The target is a PilZ domain-containing protein from Nitrospiraceae bacterium AH_259_D15_M11_P09.

Target sequence: MDRRLAPRFKVHLPISFSGVSLTGEGIVVNLSLGGCTIDSEQKVQRWKYLTLRIFMPDQDAPLMVDRAQVRSSRRRRLLVLEFLAMQPQEQARLHRFVSALEKAPRH
Starting binder, a minibinder of 81 residues: MREELEEFRGWVAFFLAHLERGRPPPGGAVRYLKYMARENRSEDPELADLLERAYREARADPSRQEELFEEAYEALSRALA

Here is the predicted structure of the unmutated complex.
């Protein structure tokens, strides 16, 4: 599957993340079924793996991504992440949220 | 821009709900103040200045976080009025 073709939506969601010997916080600024970009002051090297906790509106628990990989680490604090592992119930939550963004009323 | 400001105010309310219960806010809440300042810099510099100041003060003194997030909520409300 070519993840470059998955639609990305502009969002403003709080996120926390952790990896081996690091933790960090930031804001998800775009989101797709296959990945996201986050604005964070925590530096993370390209190719490193992270666990993600993404907060979504009107939901008690954050969306859990068990494993994501850093595909790009920009100097302006942008981390581009690919989602590698999610539990099926979390994947369904993500799918519903992204579907709602596609269908959001414009009036 | 109005829908975005309403979203921002909603997140600030979420952070305040944690603080009012004596809990730390979700990870990234303080940084969210700086993010909102940046997003408003061009269209509402006065709001952006207030949010940036709230960020700096909340970082410097965690005991003031509830007060500062309340100020941010009020500022966003004024911008939406």
């Amino acid at each position: 599957m070519d993840r470059r073709l998955a639609p990305r939506f502009k969002v403003h969601l709080p996120i926390s993340f952790s990896g081996v010997s690091l933790t960090g916080e930031g804001i998800v600024v775009n989101l797709s079924l296959g990945g996201c970009t986050i604005d964070s002051e925590q530096k993370v090297q390209r190719w490193k793996y992270l666990t993600l906790r993404i907060f979504m509106p009107d939901q008690d628990a954050p969306l859990m991504v068990d494993r994501a990989q850093v595909r790009s680490s920009r100097r302006r604090r942008l981390l581009v992440l690919e989602f590698l592992a999610m539990q099926p119930q979390e994947q369904a939550r993500l799918h519903r949220f992204v579907s709602a963004l596609e269908k959001a009323p414009r009036h | 821009m109005r829908e975005e400001l309403e979203e921002f105010r909603g997140w600030v309310a979420f952070f305040l709900a944690h603080l009012e219960r004596g809990r730390p806010p979700p990870g990234g809440a303080v940084r969210y103040l700086k993010y909102m300042a940046r997003e408003n810099r061009s269209e509402d510099p006065e709001l952006a200045d207030l949010l940036e100041r709230a960020y700096r003060e909340a970082r410097a003194d965690p005991s003031r976080q509830e007060e500062l997030f309340e100020e941010a909520y009020e500022a966003l409300s004024r911008a939406l009025a």

Every structure, contact and binding effect described here is computed, and none has been measured in the laboratory.

The first mutant carries Tyr32Ile, in the binder's second helix. It is predicted to destabilize the complex. In the starting design, Tyr32 lies against His12, Pro14 and Ile27 of the target, and its side chain hydrogen-bonds to the backbone of His12. Ile32 keeps only the contact with Ile27. Nearby, binder Tyr35 loses its hydrogen bond to His12, and Phe14 moves off target Phe55. A likely reason is that isoleucine has no polar group with which to replace the lost hydrogen bond. The starting design remains the best design so far.

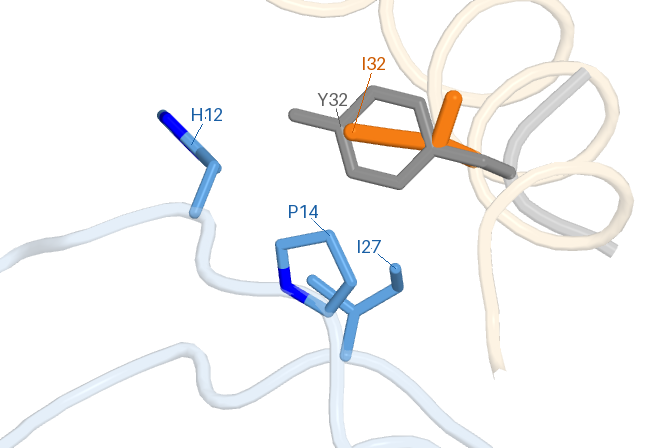
Tyr32Ile, with the old side chain in gray, the new one in orange and target residues His12, Pro14 and Ile27 in blue. In every panel, a dashed line is a polar contact in that particular model; some don't hold up in repeat predictions, and the text doesn't count them.

The next mutant combines Phe14Tyr, in helix 1, with Arg38His, in helix 2. Predicted affinity decreases. Phe14 rests on target Phe55, whereas Tyr14 makes only faint contact with Phe55 and Asp60. Arg38 forms a salt bridge with target Asp39, although it also sits near the like-charged Arg77; His38 makes no lasting contact. Losing the salt bridge may well contribute, but the two substitutions cannot be judged separately. Neither is kept.

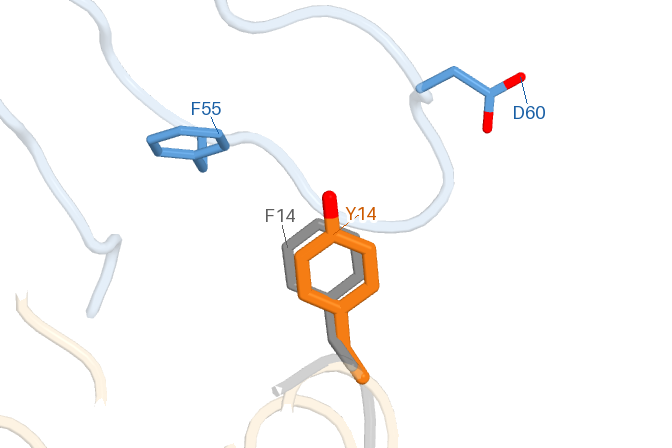
Phe14Tyr, shown with target residues Phe55 and Asp60.

Glu7Asp + Arg38Tyr comes next, one substitution in each of the same two helices. This pair is predicted to destabilize the complex strongly. Glu7 sits against target His12; Asp7 instead forms a salt bridge with target Arg106. Tyr38 finds no stable partner, so the link from Arg38 to Asp39 is gone. Binder Glu4 also loses its contacts with His12, and Trp11 loses its hydrogen bond to the His12 backbone. The new salt bridge apparently does not make up for these losses, though the pair leaves open which substitution costs more. The starting design still stands.

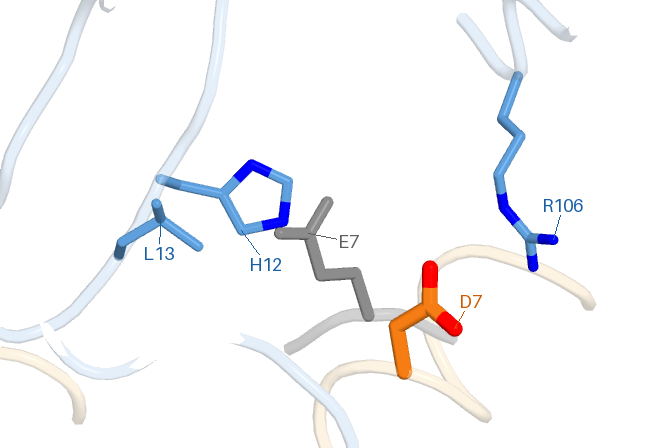
Glu7Asp, shown with target residues His12, Leu13 and Arg106.

In the following mutant, Glu39Asp shortens an acidic side chain in helix 2. The complex is predicted to be destabilized. Glu39 only grazes target Lys10 and His12 to begin with, and Asp39 of the binder reaches neither dependably. Binder Arg31 gains a contact with target Ser40, without an overall benefit. The charge is unchanged, so the shorter reach is a plausible cause, but such faint contacts explain the result only in part. The substitution is dropped.

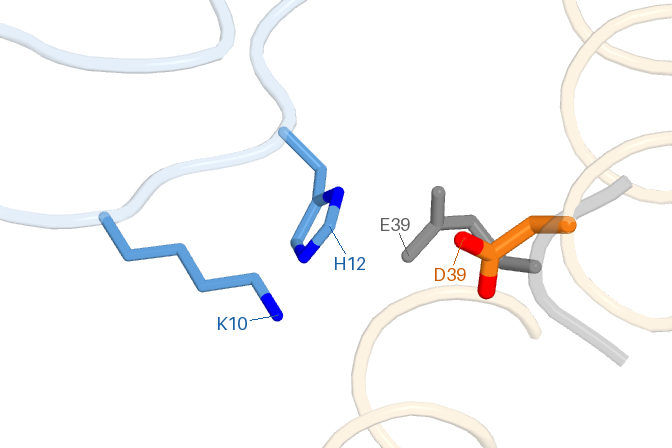
Glu39Asp, shown with target residues Lys10 and His12.

Trp11Leu changes a residue at the center of helix 1's contact surface. Predicted affinity decreases sharply. Trp11 covers Leu13, Pro14, Phe55, Met56 and Pro57 of the target, and its side chain hydrogen-bonds to the His12 backbone. With Leu11 the prediction settles on no trustworthy arrangement, so there are no new contacts to interpret. Leucine is smaller and cannot form that hydrogen bond, which probably matters here. Trp11 stays.

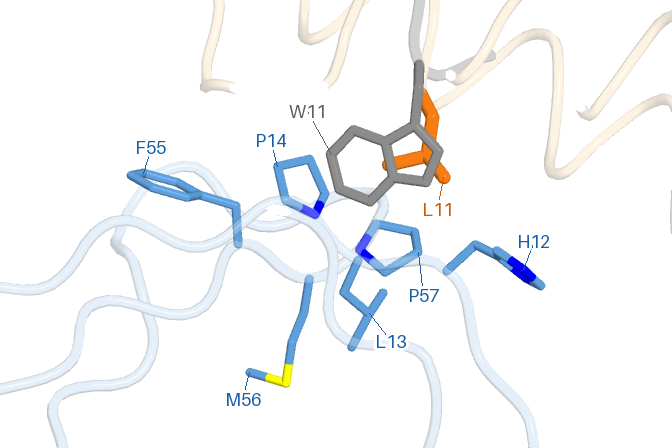
Trp11Leu, shown with target residues His12, Leu13, Pro14, Phe55, Met56 and Pro57.

Two neighbors in helix 1 change together in Glu7Lys + Phe8Ile. The mutant is predicted to destabilize the complex. Glu7 and Phe8 both lie against His12, and neither replacement holds a lasting contact. Glu4 and Trp11 lose their interactions with His12 as well. There are gains: the backbone of binder Gly27 pairs with that of target Ile15, and Tyr35 reaches target Asp39. They do not appear to offset the weakened contact around His12. Nothing is carried forward.

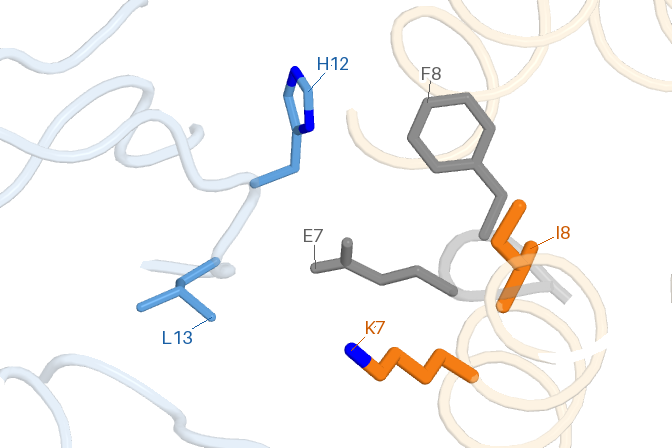
Glu7Lys + Phe8Ile, shown with target residues His12 and Leu13.

Glu39Tyr returns to position 39 with an aromatic side chain. Predicted affinity increases. Where Glu39 merely grazed Lys10 and His12, Tyr39 lies firmly against His12, and Arg38 now also rests on target Arg77. The price is Glu4's hydrogen bond and contact with His12. Since this is a single substitution, the gain belongs to it, and the larger aromatic surface beside His12 is a reasonable explanation. Tyr39 is kept, and this mutant becomes the best design so far.

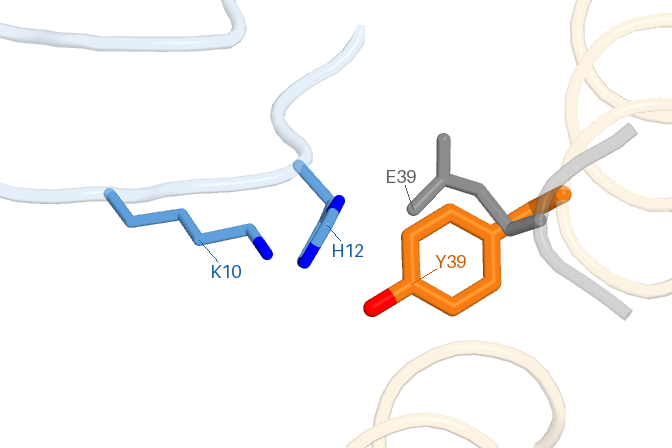
Glu39Tyr, shown with target residues Lys10 and His12.

The next mutant, built on Tyr39, carries Glu4Phe + Phe15His. It is predicted to destabilize the complex strongly. Phe4 does settle against His12, which Glu4 now touches only lightly. Phe15, however, gives up its place against target Pro14, and His15 finds no replacement. The binder also shifts on the target, and Trp11 loses Leu13, Met56 and its hydrogen bond to the His12 backbone. New polar contacts from Glu7, Arg31 and Tyr35 do not rescue the design. Putting a more polar ring where Phe15 met proline may be part of the problem, but Glu4Phe could contribute too. Both are rejected.

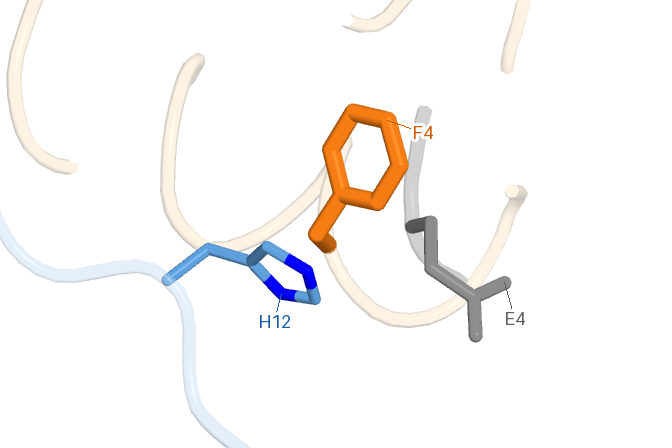
Glu4Phe, shown with target residue His12.

Glu4Asn + Glu7Asn replaces two acidic residues of helix 1 with neutral ones. Predicted affinity falls sharply. Asn4 gains a hydrogen bond to His12, but Asn7 has only a slight contact with that residue, and Phe14 moves away from target Phe55. One hydrogen bond evidently does not compensate. Removing two negative charges near the target's basic Lys10 and Arg106 is a likely cost, shared between the substitutions in unknown proportion. The best design so far is unchanged.

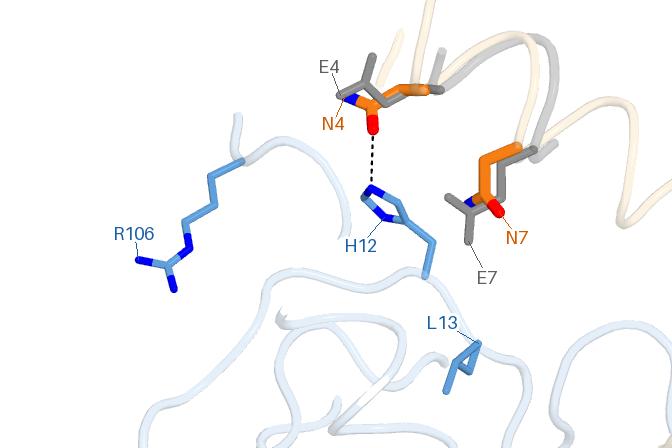
Glu4Asn + Glu7Asn, shown with target residues His12, Leu13 and Arg106.

Glu7Lys + Tyr39Arg places a positive charge in each of the two helices. The combination is predicted to destabilize the complex strongly. Both original residues lie against His12, but the mutant yields no reliable placement, so its contacts cannot be read. Extra positive charge near Lys10 and Arg106 may be unwelcome, though the pair does not show which substitution does more harm. Glu7 and Tyr39 both remain.

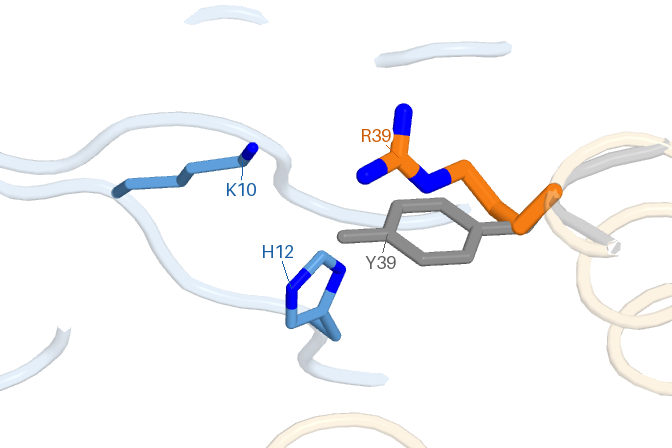
Tyr39Arg, with the mutant laid onto the earlier design's pose and target residues Lys10 and His12 shown.

With Glu7Leu + Phe8Leu, both neighbors become leucine. Predicted affinity decreases strongly. Here too, the model gives no dependable interface, and all that can be said is that Glu7 and Phe8 touched His12 beforehand. Leucine at position 7 removes a negative charge, while leucine at position 8 removes an aromatic ring; either could matter. Neither is adopted.

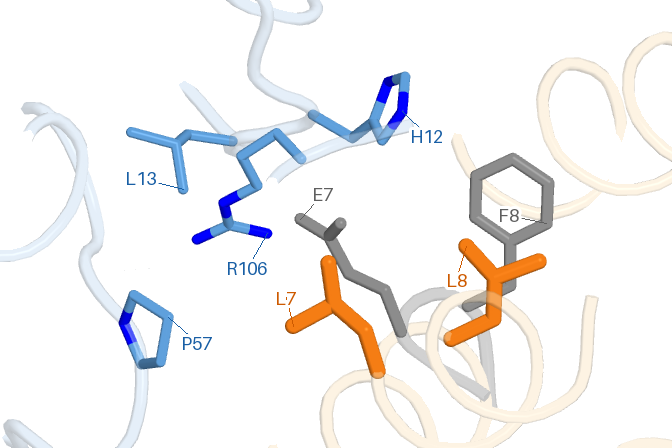
Glu7Leu + Phe8Leu, shown with target residues His12, Leu13, Pro57 and Arg106.

Gly27Tyr + Tyr35Val alters the loop between the helices and a residue facing the target from helix 2. This mutant is predicted to destabilize the complex strongly. Gly27 has only light contact with Ile15, Glu25 and Phe55, while Tyr35 touches His12, Ile27 and Val29 and hydrogen-bonds to His12. The mutant's placement is too uncertain to interpret. Valine cannot make the tyrosine's side-chain hydrogen bond, but a bulky residue in place of Gly27 could be just as costly. The earlier residues stay.

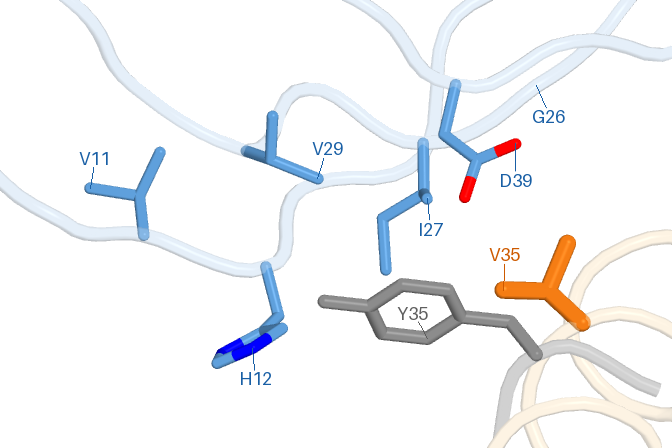
Tyr35Val, shown with target residues Val11, His12, Gly26, Ile27, Val29 and Asp39.

Glu7Asp + Tyr32Glu again touches both helices. Predicted affinity drops by a large margin. The binder is now placed differently: Glu32 forms a salt bridge with target Lys48 and also engages Tyr49, neither of which belongs to the original interface. Asp7 has no lasting contact. Glu32 cannot supply the aromatic surface that Tyr32 offered to His12, Pro14 and Ile27, which may favor the move, but the share due to Asp7 is unknown. The previous best carries on.

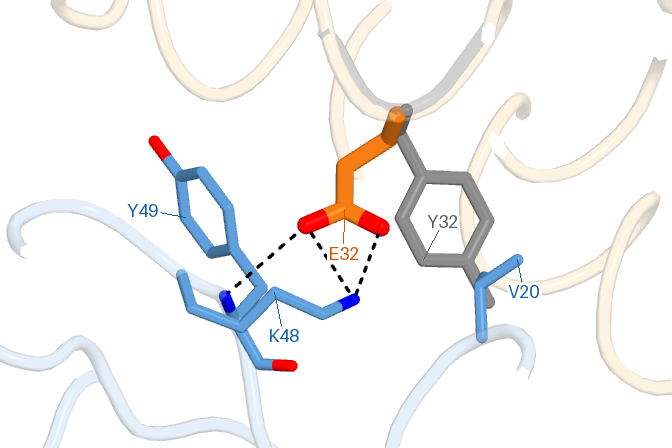
Tyr32Glu, with the old binder laid onto the new pose and target residues Val20, Lys48 and Tyr49 shown.

Trp11Ile + Arg38Thr revisits two positions at once. It is predicted to destabilize the complex. Ile11 retains Pro14, Phe55, Met56 and Pro57 but loses Leu13 and the hydrogen bond to the His12 backbone. Thr38 makes no lasting contact, so Arg38's salt bridge with Asp39 disappears. Lys34 also loses its salt bridge with target Glu41. Glu7 gains contacts with Val11 and His12, yet these seem unable to cover the lost polar links. Neither substitution survives.

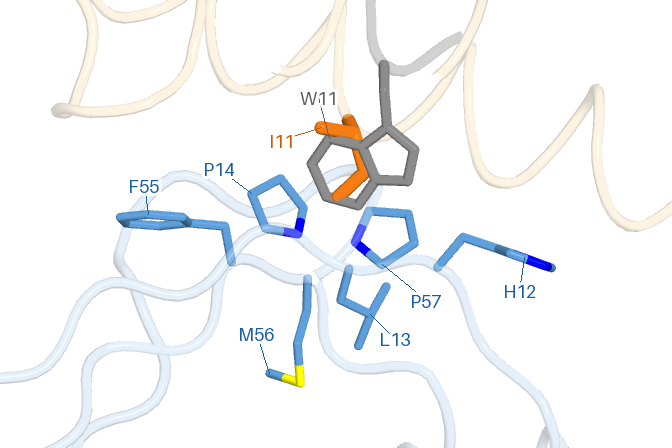
Trp11Ile, shown with target residues His12, Leu13, Pro14, Phe55, Met56 and Pro57.

Next comes Phe8Arg + Gly28Ala, one substitution in helix 1 and one in the loop. Predicted affinity decreases strongly. Arg8 does not maintain Phe8's contact with His12. At position 28, the glycine's backbone had hydrogen-bonded to target Glu25; Ala28 touches Glu25 but loses that bond. Glu7, Phe14 and Tyr32 lose contacts too, despite new ones from Arg31 and Tyr35. Swapping an aromatic ring for a positive charge beside His12 is one probable cost, but Gly28Ala is not cleared. Both are discarded.

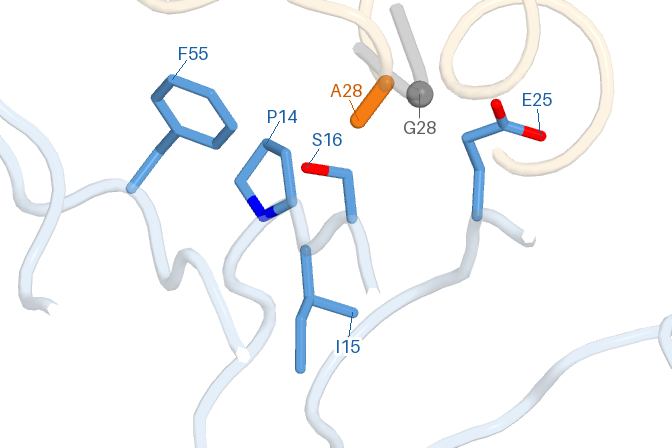
Gly28Ala, shown with target residues Pro14, Ile15, Ser16, Glu25 and Phe55.

Glu7Lys is now tried alone. It is predicted to destabilize the complex strongly. Lys7 has no stable contact in place of Glu7's with His12, and Arg38 moves off Arg77. Glu4 regains a hydrogen bond to His12, which is not enough. With nothing else changed, the loss is due to this substitution, and reversing the charge near target Arg106 is a sensible explanation. Glu7 stays.

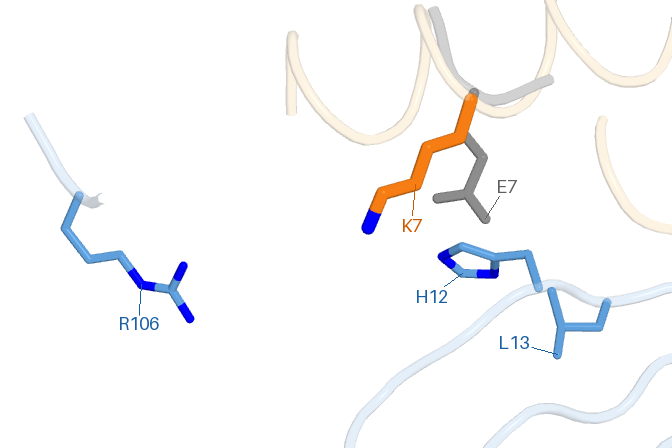
Glu7Lys, shown with target residues His12, Leu13 and Arg106.

Arg31Gln + Tyr35Arg changes two contact residues of helix 2. The complex is predicted to be strongly destabilized. In the best design so far, Arg31 forms a salt bridge with target Glu41; Gln31, which is uncharged, makes only slight contacts. Arg35 keeps the hydrogen bond to His12 and the contacts with Ile27 and Val29, but no longer lies against His12. Lys34 and Trp11 lose polar links, while binder Tyr55 and Arg59 turn to Glu41. The missing charge at position 31 is a likely factor, without excluding Tyr35Arg. Neither is retained.

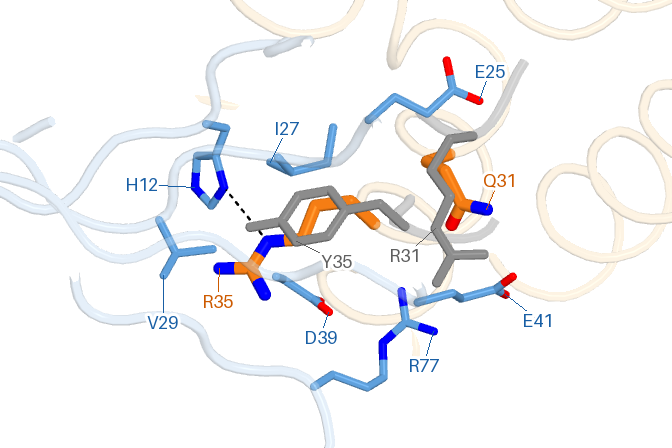
Arg31Gln + Tyr35Arg, shown with target residues His12, Glu25, Ile27, Val29, Asp39, Glu41 and Arg77.

Phe14Glu + Arg31Tyr follows, again one substitution per helix. Predicted affinity increases. Tyr31 gives up the salt bridge with Glu41 but spreads over Gly26, Ile27, Asp39, Ser40 and Glu41, and hydrogen-bonds to Asp39. Glu14 loses Phe14's contacts with Phe55 and Asp60 and sits near the like-charged Asp60. The contacts therefore point to Tyr31 as the more likely source of the gain, since its ring offers both surface and a polar group, but the pair was never split. Both are kept, joining Tyr39 in the new best design so far.

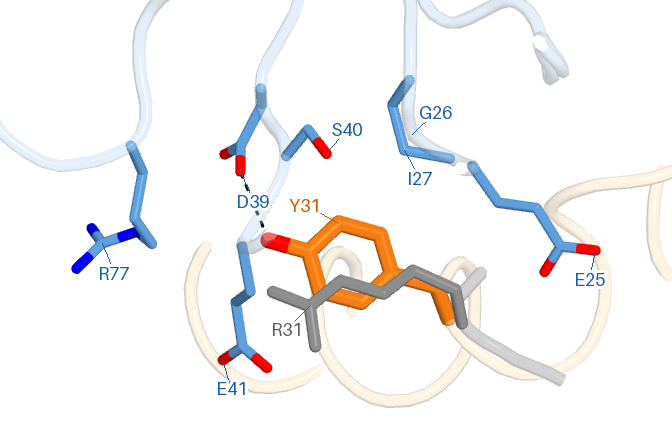
Arg31Tyr, shown with target residues Glu25, Gly26, Ile27, Asp39, Ser40, Glu41 and Arg77.

Gly10Ala + Ala72Val changes helix 1 and helix 4 at sites that do not touch the target, before or after. The mutant is predicted to stabilize the complex. Elsewhere, Glu7 hydrogen-bonds to His12, Glu14 to the backbone of Asp58, and Arg21 forms a salt bridge with Asp60. Phe8 and Tyr32 both lose their contacts with His12. Alanine generally suits a helix better than glycine, so a firmer helix 1 may help, but direct contacts do not explain the gain, and neither substitution can claim it alone. Both are kept.

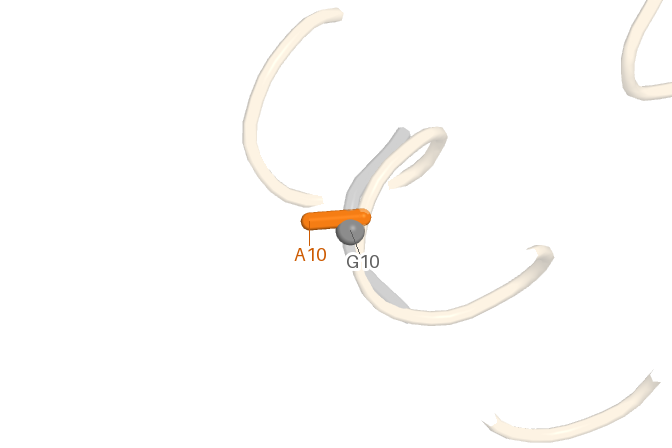
Gly10Ala, which has no target residue close enough to be drawn.

This last mutant is the overall best, with a predicted affinity far above that of the starting design. It carries Gly10Ala, Phe14Glu, Arg31Tyr, Glu39Tyr and Ala72Val.

Final binder: MREELEEFRAWVAEFLAHLERGRPPPGGAVYYLKYMARYNRSEDPELADLLERAYREARADPSRQEELFEEVYEALSRALA

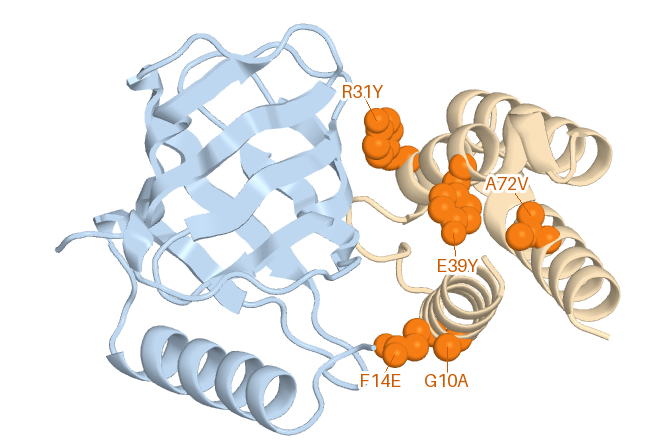
The whole final complex, with the target in pale blue, the binder in pale orange and the side chains that differ from the start as orange spheres.

Taken together, the predictions favor a binder that meets this target with two helices and the loop between them. On helix 1, position 11 wants tryptophan: it covers Leu13, Pro14, Phe55, Met56 and Pro57 and hydrogen-bonds to the His12 backbone. Leucine alone is strongly unfavorable, and isoleucine loses in a pair. Position 7 wants glutamate, which in the final model meets both His12 and Arg106. Lysine alone fails there, while aspartate, asparagine and leucine fail only in combinations.

On helix 2, tyrosine is the recurring choice. At position 39 it improves on glutamate by itself, although the final model shows no lasting contact for it, so its role there is less clear. At position 31 it reaches Asp39 and the strand residues around it, with the credit shared with Glu14. Tyrosine is also favored at position 32, where isoleucine alone loses, even though the final model retains only its contact with Ile27. At position 35, valine and arginine lose, each in a pair. Position 38 appears to want arginine, facing Asp39 and Glu41; histidine, tyrosine and threonine all accompany losses, but never alone. Lys34 and Arg21 form salt bridges with Glu41 and Asp60, though neither was varied.

What to avoid follows from this: shrinking Trp11, reversing the charge at position 7, and trading Tyr32 for a plain aliphatic residue. It also seems prudent to leave Phe15 and the loop glycines 27 and 28 alone, though they were changed only alongside other residues. Finally, sites away from the interface deserve attention, because the pair at positions 10 and 72 is predicted to help without touching the target.